Q: What chemical problem does this site pose?

A: The target, a bacterial Ig-like domain-containing protein from an Elusimicrobiota bacterium, presents strands and loops rich in lysine and arginine, mixed with acidic and a few hydrophobic residues. A binder must compensate for the water it strips from those charges. All structures and outcomes here are model predictions rather than experimental results.

Q: The target sequence is: MVKKQTKTVVRKTKYEITIDHPKNGEVITHKAHYAVRIGTPNQGVVELSINGSEFYKCRHSVGFWWYDWHNIPQGEHILVARLVDPQKNRTLRKSEPVKCIVK

The starting nanobody, numbered sequentially, is: QVQLQESGGGLEQPGGSLRLSCATSGVFSNFDEIGWYRQAPGKQRELVATFTSSGKPFYADFVEGRFTISRDNAKNTVYLQMNGLRPEDTAVYYCHADMLSADDGFFDDYWGQGTQVTVSS

The two are predicted to dock like this:
Amino acid sequence: MVKKQTKTVVRKTKYEITIDHPKNGEVITHKAHYAVRIGTPNQGVVELSINGSEFYKCRHSVGFWWYDWHNIPQGEHILVARLVDPQKNRTLRKSEPVKCIVK
Amino acid sequence: QVQLQESGGGLEQPGGSLRLSCATSGVFSNFDEIGWYRQAPGKQRELVATFTSSGKPFYADFVEGRFTISRDNAKNTVYLQMNGLRPEDTAVYYCHADMLSADDGFFDDYWGQGTQVTVSS
């Protein structure tokens, strides 16, 4: 059920954030480097967590947010991005998780 | 404010088993994510197993079928059954929950204090 709490109203969120690359289920064959691309129409700071790590700041360029992922271990990985309000340093939205496979 | 309390850690031999418990003060349907992370000295924190917003369990690749996450909705408790323990599983294991705050619309992360798991070499 998507509804929560006693008033039974699904909270509408105006914030969106999506990991554009890799796609969920993508196979990555280049282990030296992958440019993770994250999109959001909203203002904020984008951060990325890989395999449950602490969140690290992404760089903003050309209308997207990027994380340069180096020396990537073989196997399955889960990526989660978050949009942070930089003044309060609190999370506005987390992306859906993306799983990828590195061969 | 959600409170998470871990228990069940301890010292084991390689190949042994432990069952971790995380008692929560919140109702599970209010969590976007609830599960287990670990951190060994000098290493980054890493996901072990979690129930995602879809309600399906997710396991880190290194688990390789040795650990099972489960939950008891009546007790608001999540468990990690760890079998086939290895010395590299030695870490502090943390319960984590991610929950939307109804009061101000931010997502907040909640962490337990951690429980030590030590597997002798």

How do they meet?

A: The binder's CDR3 runs along target residues Arg90 to Lys94, pairing backbone with Thr91 and forming salt bridges through its aspartates. Its framework meets target Asn51, Gly52 and Tyr56. Each trial mutates the template, meaning the best design so far.

Q: What does isoleucine in place of Phe107, in CDR3, do?

A: It outperforms the start in silico and becomes the template. Like phenylalanine, it hydrogen-bonds backbone to backbone with target Thr91 and packs against Thr91 and Arg93, although the Leu92 contact goes. A β-branched side chain may suit this strand-like pairing.

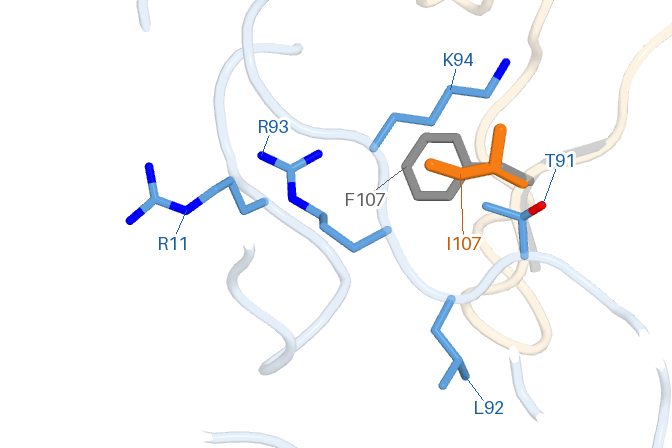
Isoleucine (orange) in place of binder Phe107 (gray), with target residues including Thr91, Leu92 and Arg93 in blue. These views use one predicted model apiece and draw its polar contacts as dashes; the discussion ignores those that don't recur across predictions.

Q: And aspartate in place of both Phe58 in CDR2 and Leu100 in CDR3?

A: The pair is predicted to weaken binding greatly, and no reliable pose emerges. Phe58 rests against target Ile78 and Lys99 in the template, while Leu100 has no consistent partner. Placing charge beside hydrophobic Ile78 could be costly, but either mutation may be responsible.

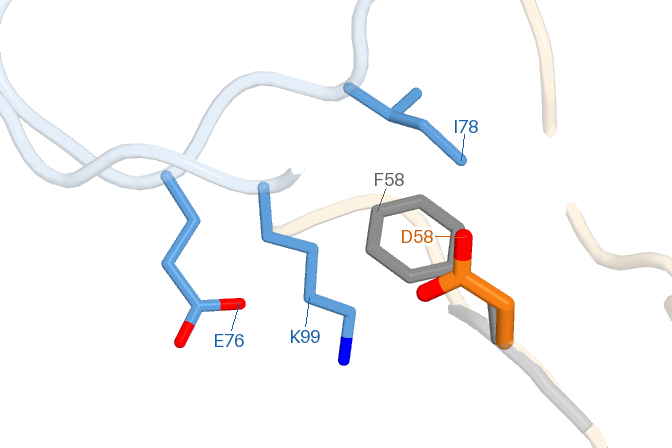
Aspartate in place of Phe58, overlaid on the template's pose near target Glu76, Ile78 and Lys99.

Q: Threonine in place of Ser29, in CDR1?

A: Predicted binding is essentially unchanged, so the template stays. Serine only grazes target Thr8, and threonine makes no lasting contact.

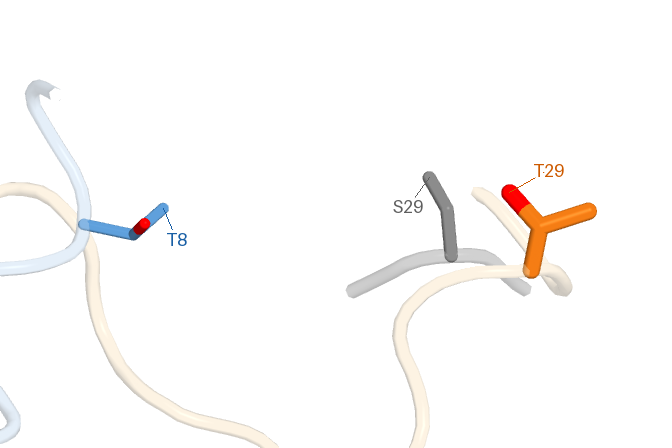
Threonine in place of Ser29, near target Thr8.

Q: What about glycine in place of Ser29, with phenylalanine in place of CDR3's Asp109?

A: This underperforms in silico. Gly29 loses the faint Thr8 contact, and Phe109 trades salt bridges with target Arg82 and Lys94 for packing on Thr91 and Lys94. The pose shifts: binder Glu33 pairs with Lys94, and binder Arg45 loses its hydrogen bond to target Gly52. The lost charge at 109 is a plausible, unisolated cause.

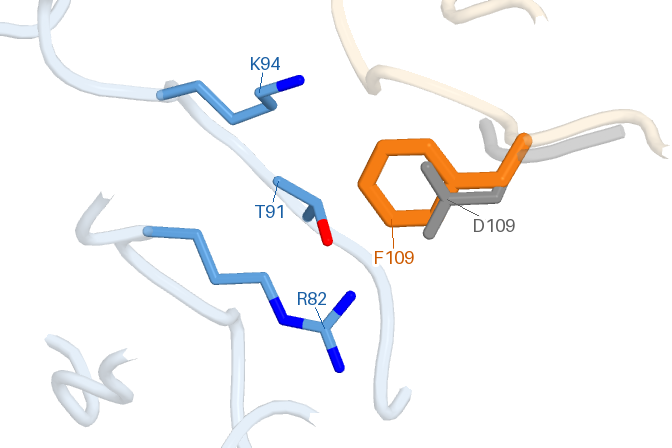
Phenylalanine in place of Asp109, with target Arg82, Thr91 and Lys94.

Q: Leucine in place of Phe28, in CDR1?

A: It is predicted to strengthen binding and is carried forward. Neither side chain touches the target consistently, so the contacts offer no explanation.

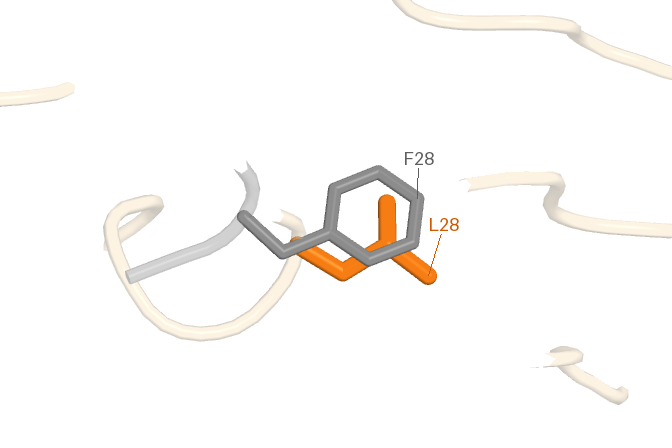
Leucine in place of Phe28, with no target residue close enough to draw.

Q: How does alanine in place of Phe58 fare with tyrosine in place of CDR3's Phe106?

A: The combination outperforms the template in silico, and both mutations are kept. Tyr106 preserves the ring's packing against target Asp85, Lys88, Arg90 and Leu92 and adds a hydrogen bond to Asp85. Ala58 gives up Lys99 and just brushes Ile78. The new hydroxyl is an appealing explanation, though the credit cannot be divided.

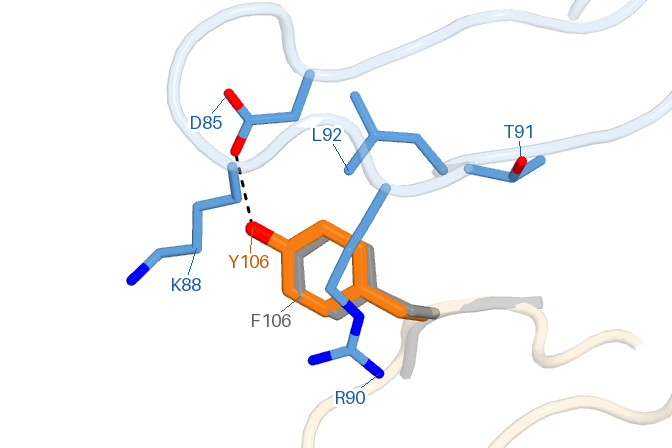
Tyrosine in place of Phe106, among target Asp85, Lys88, Arg90 and Leu92.

Q: Asparagine in place of Gly105, in CDR3?

A: It is predicted to weaken binding sharply, leaving no dependable pose. Gly105 has no regular target contact, so its value may lie in allowing a tight turn or close approach that a side chain obstructs.

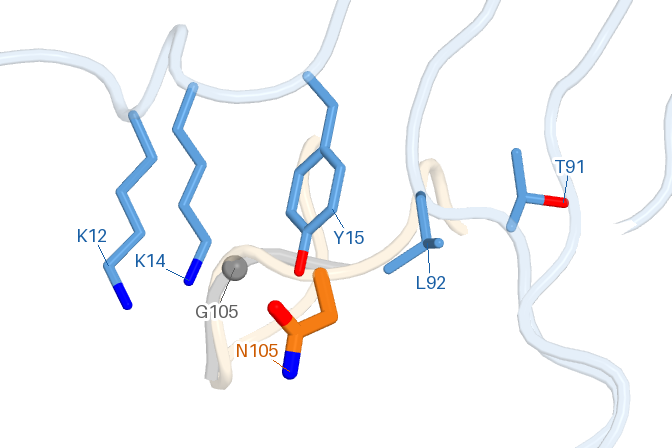
Asparagine in place of Gly105, overlaid on the template's pose near target Lys12, Tyr15 and Leu92.

Q: And lysine in place of CDR2's Ser54, together with asparagine in place of Gly105?

A: That underperforms badly in silico, and the pose is again uncertain. Ser54 has no stable target partner in the template. Asn105 alone does comparable harm, so little can be learned about the lysine.

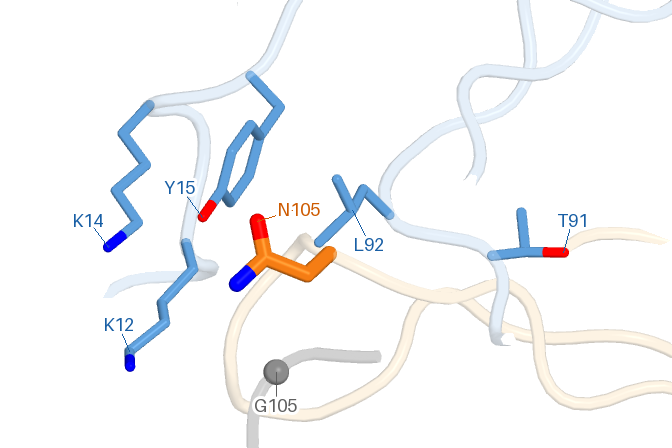
Asparagine in place of Gly105 in the Lys54 variant, overlaid on the template's pose near target Lys12, Tyr15 and Leu92.

Q: Valine in place of Leu100, with asparagine in place of Gly105?

A: Together they are predicted to weaken binding severely. Valine loses leucine's slight contact with target Lys12, and Asn105 skims Tyr15 and Leu92. In the shifted pose, binder Asp104, Tyr106 and Ile107 lose target Arg90, Lys88 and Arg93, respectively. This fits the idea that Gly105 positions its neighbors.

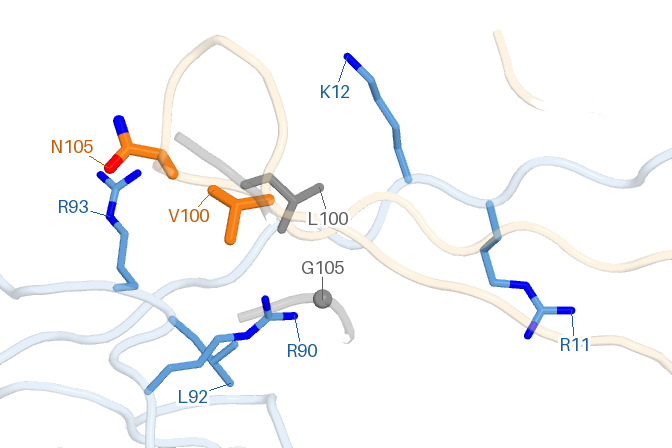
Valine in place of Leu100 and asparagine in place of Gly105, with target Lys12, Arg90, Leu92 and Arg93.

Q: Methionine in place of Glu33, in CDR1?

A: The variant performs much like the template in silico and is not adopted. Unlike the unengaged glutamate, methionine packs on target Pro97. As the pose shifts, binder Thr52 also packs there and binder Asp61 reaches Gly75 and the Glu76 backbone. However, binder Arg45 loses its hydrogen bonds to Gly52 and Ser53, and Ile107 leaves Arg93. Gains and losses apparently cancel.

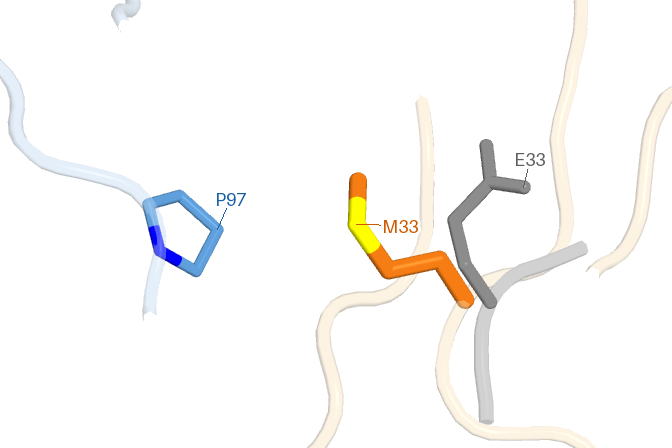
Methionine in place of Glu33, beside target Pro97.

Q: Within CDR3, histidine in place of Tyr106 and asparagine in place of Asp108?

A: These underperform by a wide margin in silico, without a trustworthy pose. The template uses Tyr106 for packing and a hydrogen bond to target Asp85, and Asp108 for a salt bridge with Arg90. The smaller ring, the missing charge or both could undermine that patch.

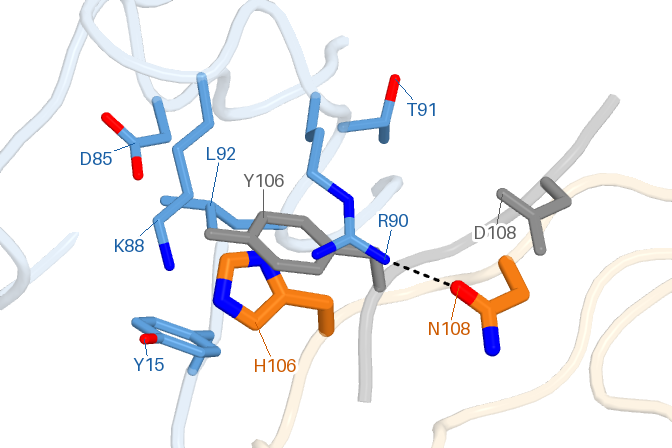
Histidine in place of Tyr106 and asparagine in place of Asp108, with target Asp85, Lys88, Arg90 and Leu92.

Q: Serine in place of Thr52, in CDR2?

A: Predicted binding holds level, and the template stands. Only threonine's glancing contact with target Pro97 disappears, and it seems to matter little.

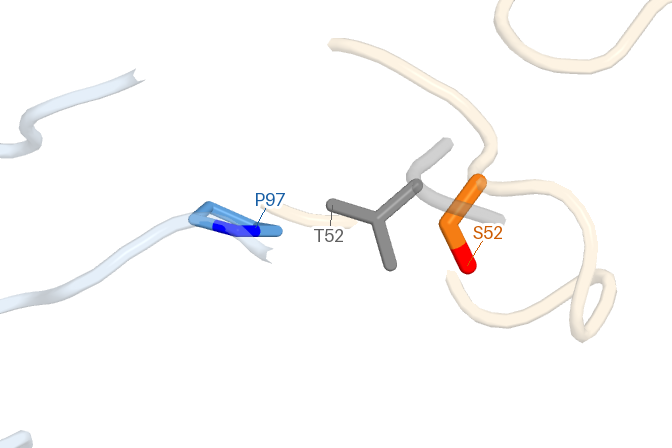
Serine in place of Thr52, near target Pro97.

Q: Lysine in place of Gly105?

A: It is predicted to weaken binding drastically, and no convincing pose forms. A positive charge near target Lys12 may be unwelcome, but neutral asparagine also does poorly, so losing glycine's small size or flexibility is the simpler inference.

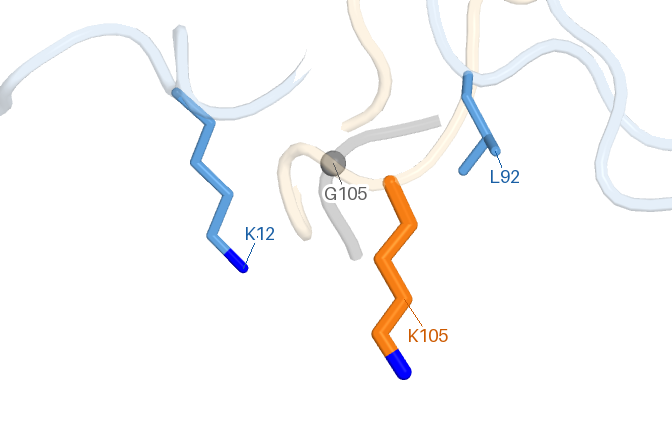
Lysine in place of Gly105, overlaid on the template's pose near target Lys12 and Leu92.

Q: Tyrosine in place of CDR1's Asp32, with glutamine in place of His96 at the base of CDR3?

A: In silico, this underperforms heavily. Tyr32 gains a hydrogen bond to target Arg93 where aspartate has no steady partner, and Gln96 grazes Lys94 just as histidine does. Binder Arg45 loses its bond to target Ser53. These changes hardly explain so large a drop.

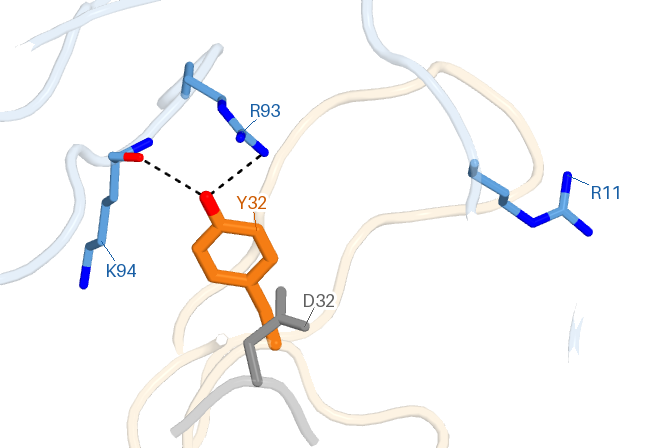
Tyrosine in place of Asp32, with target Arg11, Arg93 and Lys94.

Q: Glutamate in place of Asp104 and serine in place of Ile107, both in CDR3?

A: The pair is predicted to weaken binding. Glu104 retains the salt bridge with target Arg90. Ser107 keeps the backbone bond and packing with Thr91 but no longer reaches Arg93, making reduced hydrophobic bulk the likelier cause.

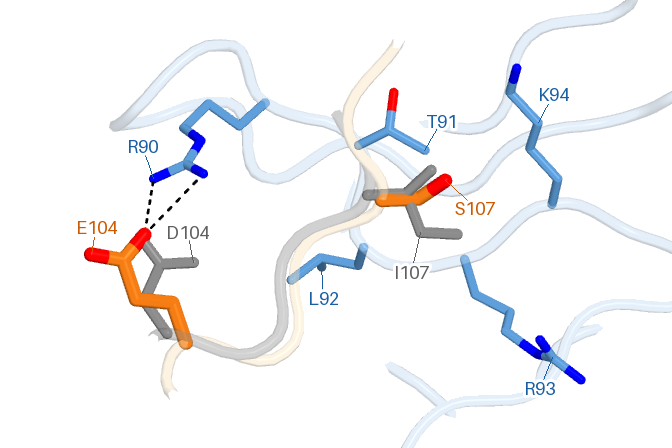
Serine in place of Ile107 and glutamate in place of Asp104, along target Arg90 to Lys94.

Q: Alanine in place of Asp32, with threonine in place of Ile107?

A: The design underperforms markedly in silico. Position 32 stays out of contact. Thr107 keeps the backbone pairing but swaps packing on target Thr91 and Arg93 for another hydrogen bond to Thr91. Binder Asp109 gains a salt bridge with Arg82, while binder Arg45 loses its Ser53 bond. β-branching alone may be insufficient at 107, though removing Asp32 could also hurt, perhaps by reducing attraction to this basic surface.

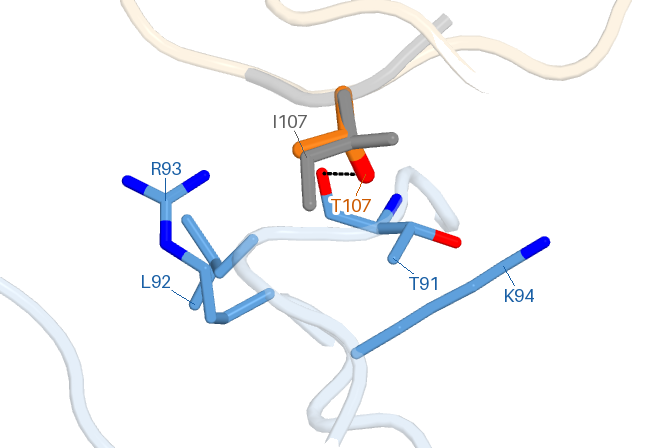
Threonine in place of Ile107, along target Thr91 to Lys94.

Q: Tyrosine in place of Asp104?

A: Predicted binding is about the same, so the template remains. The salt bridge with target Arg90 gives way to a light touch on Arg11, and binder Asp61 gains a hydrogen bond to the Glu76 backbone. That bridge seems dispensable, perhaps because binder Asp108 also pairs with Arg90.

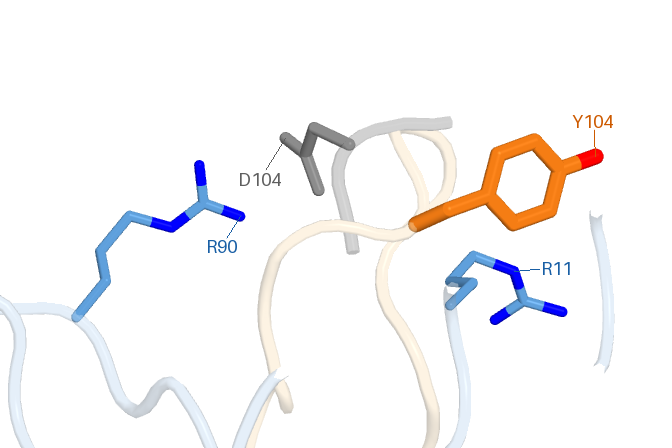
Tyrosine in place of Asp104, with target Arg11 and Arg90.

Q: Which design is best overall?

A: The one carrying Leu28, Ala58, Tyr106 and Ile107. It far outperforms the start in silico, with a confidently predicted interface.

Its sequence is: QVQLQESGGGLEQPGGSLRLSCATSGVLSNFDEIGWYRQAPGKQRELVATFTSSGKPAYADFVEGRFTISRDNAKNTVYLQMNGLRPEDTAVYYCHADMLSADDGYIDDYWGQGTQVTVSS

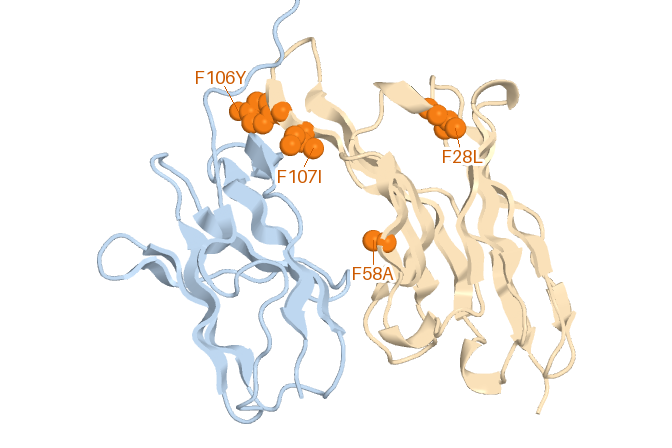
The final complex, with the target pale blue, the binder pale orange and the side chains that differ from the start as orange spheres.

Q: What does this target want from a binder?

A: The predictions favor a CDR3 with glycine at 105, tyrosine at 106 to pack around target Leu92 and hydrogen-bond to Asp85, and hydrophobic isoleucine at 107 against Thr91 and Arg93. Binder Asp98 and Asp109 pair with target Lys94, and Asp108 with Arg90, while 104 is more forgiving. Framework Tyr37, Gln44, Arg45 and Leu47, none of them varied here, hold the target's Asn51 to Tyr56 stretch. Leu28 is favored for unclear reasons, and a large ring at 58 appears unnecessary.

The predictions argue most clearly against replacing Gly105. From paired mutations, they more tentatively discourage small polar residues at 107, aspartate at 58 or 100, and removing the acids at 32, 108 or 109.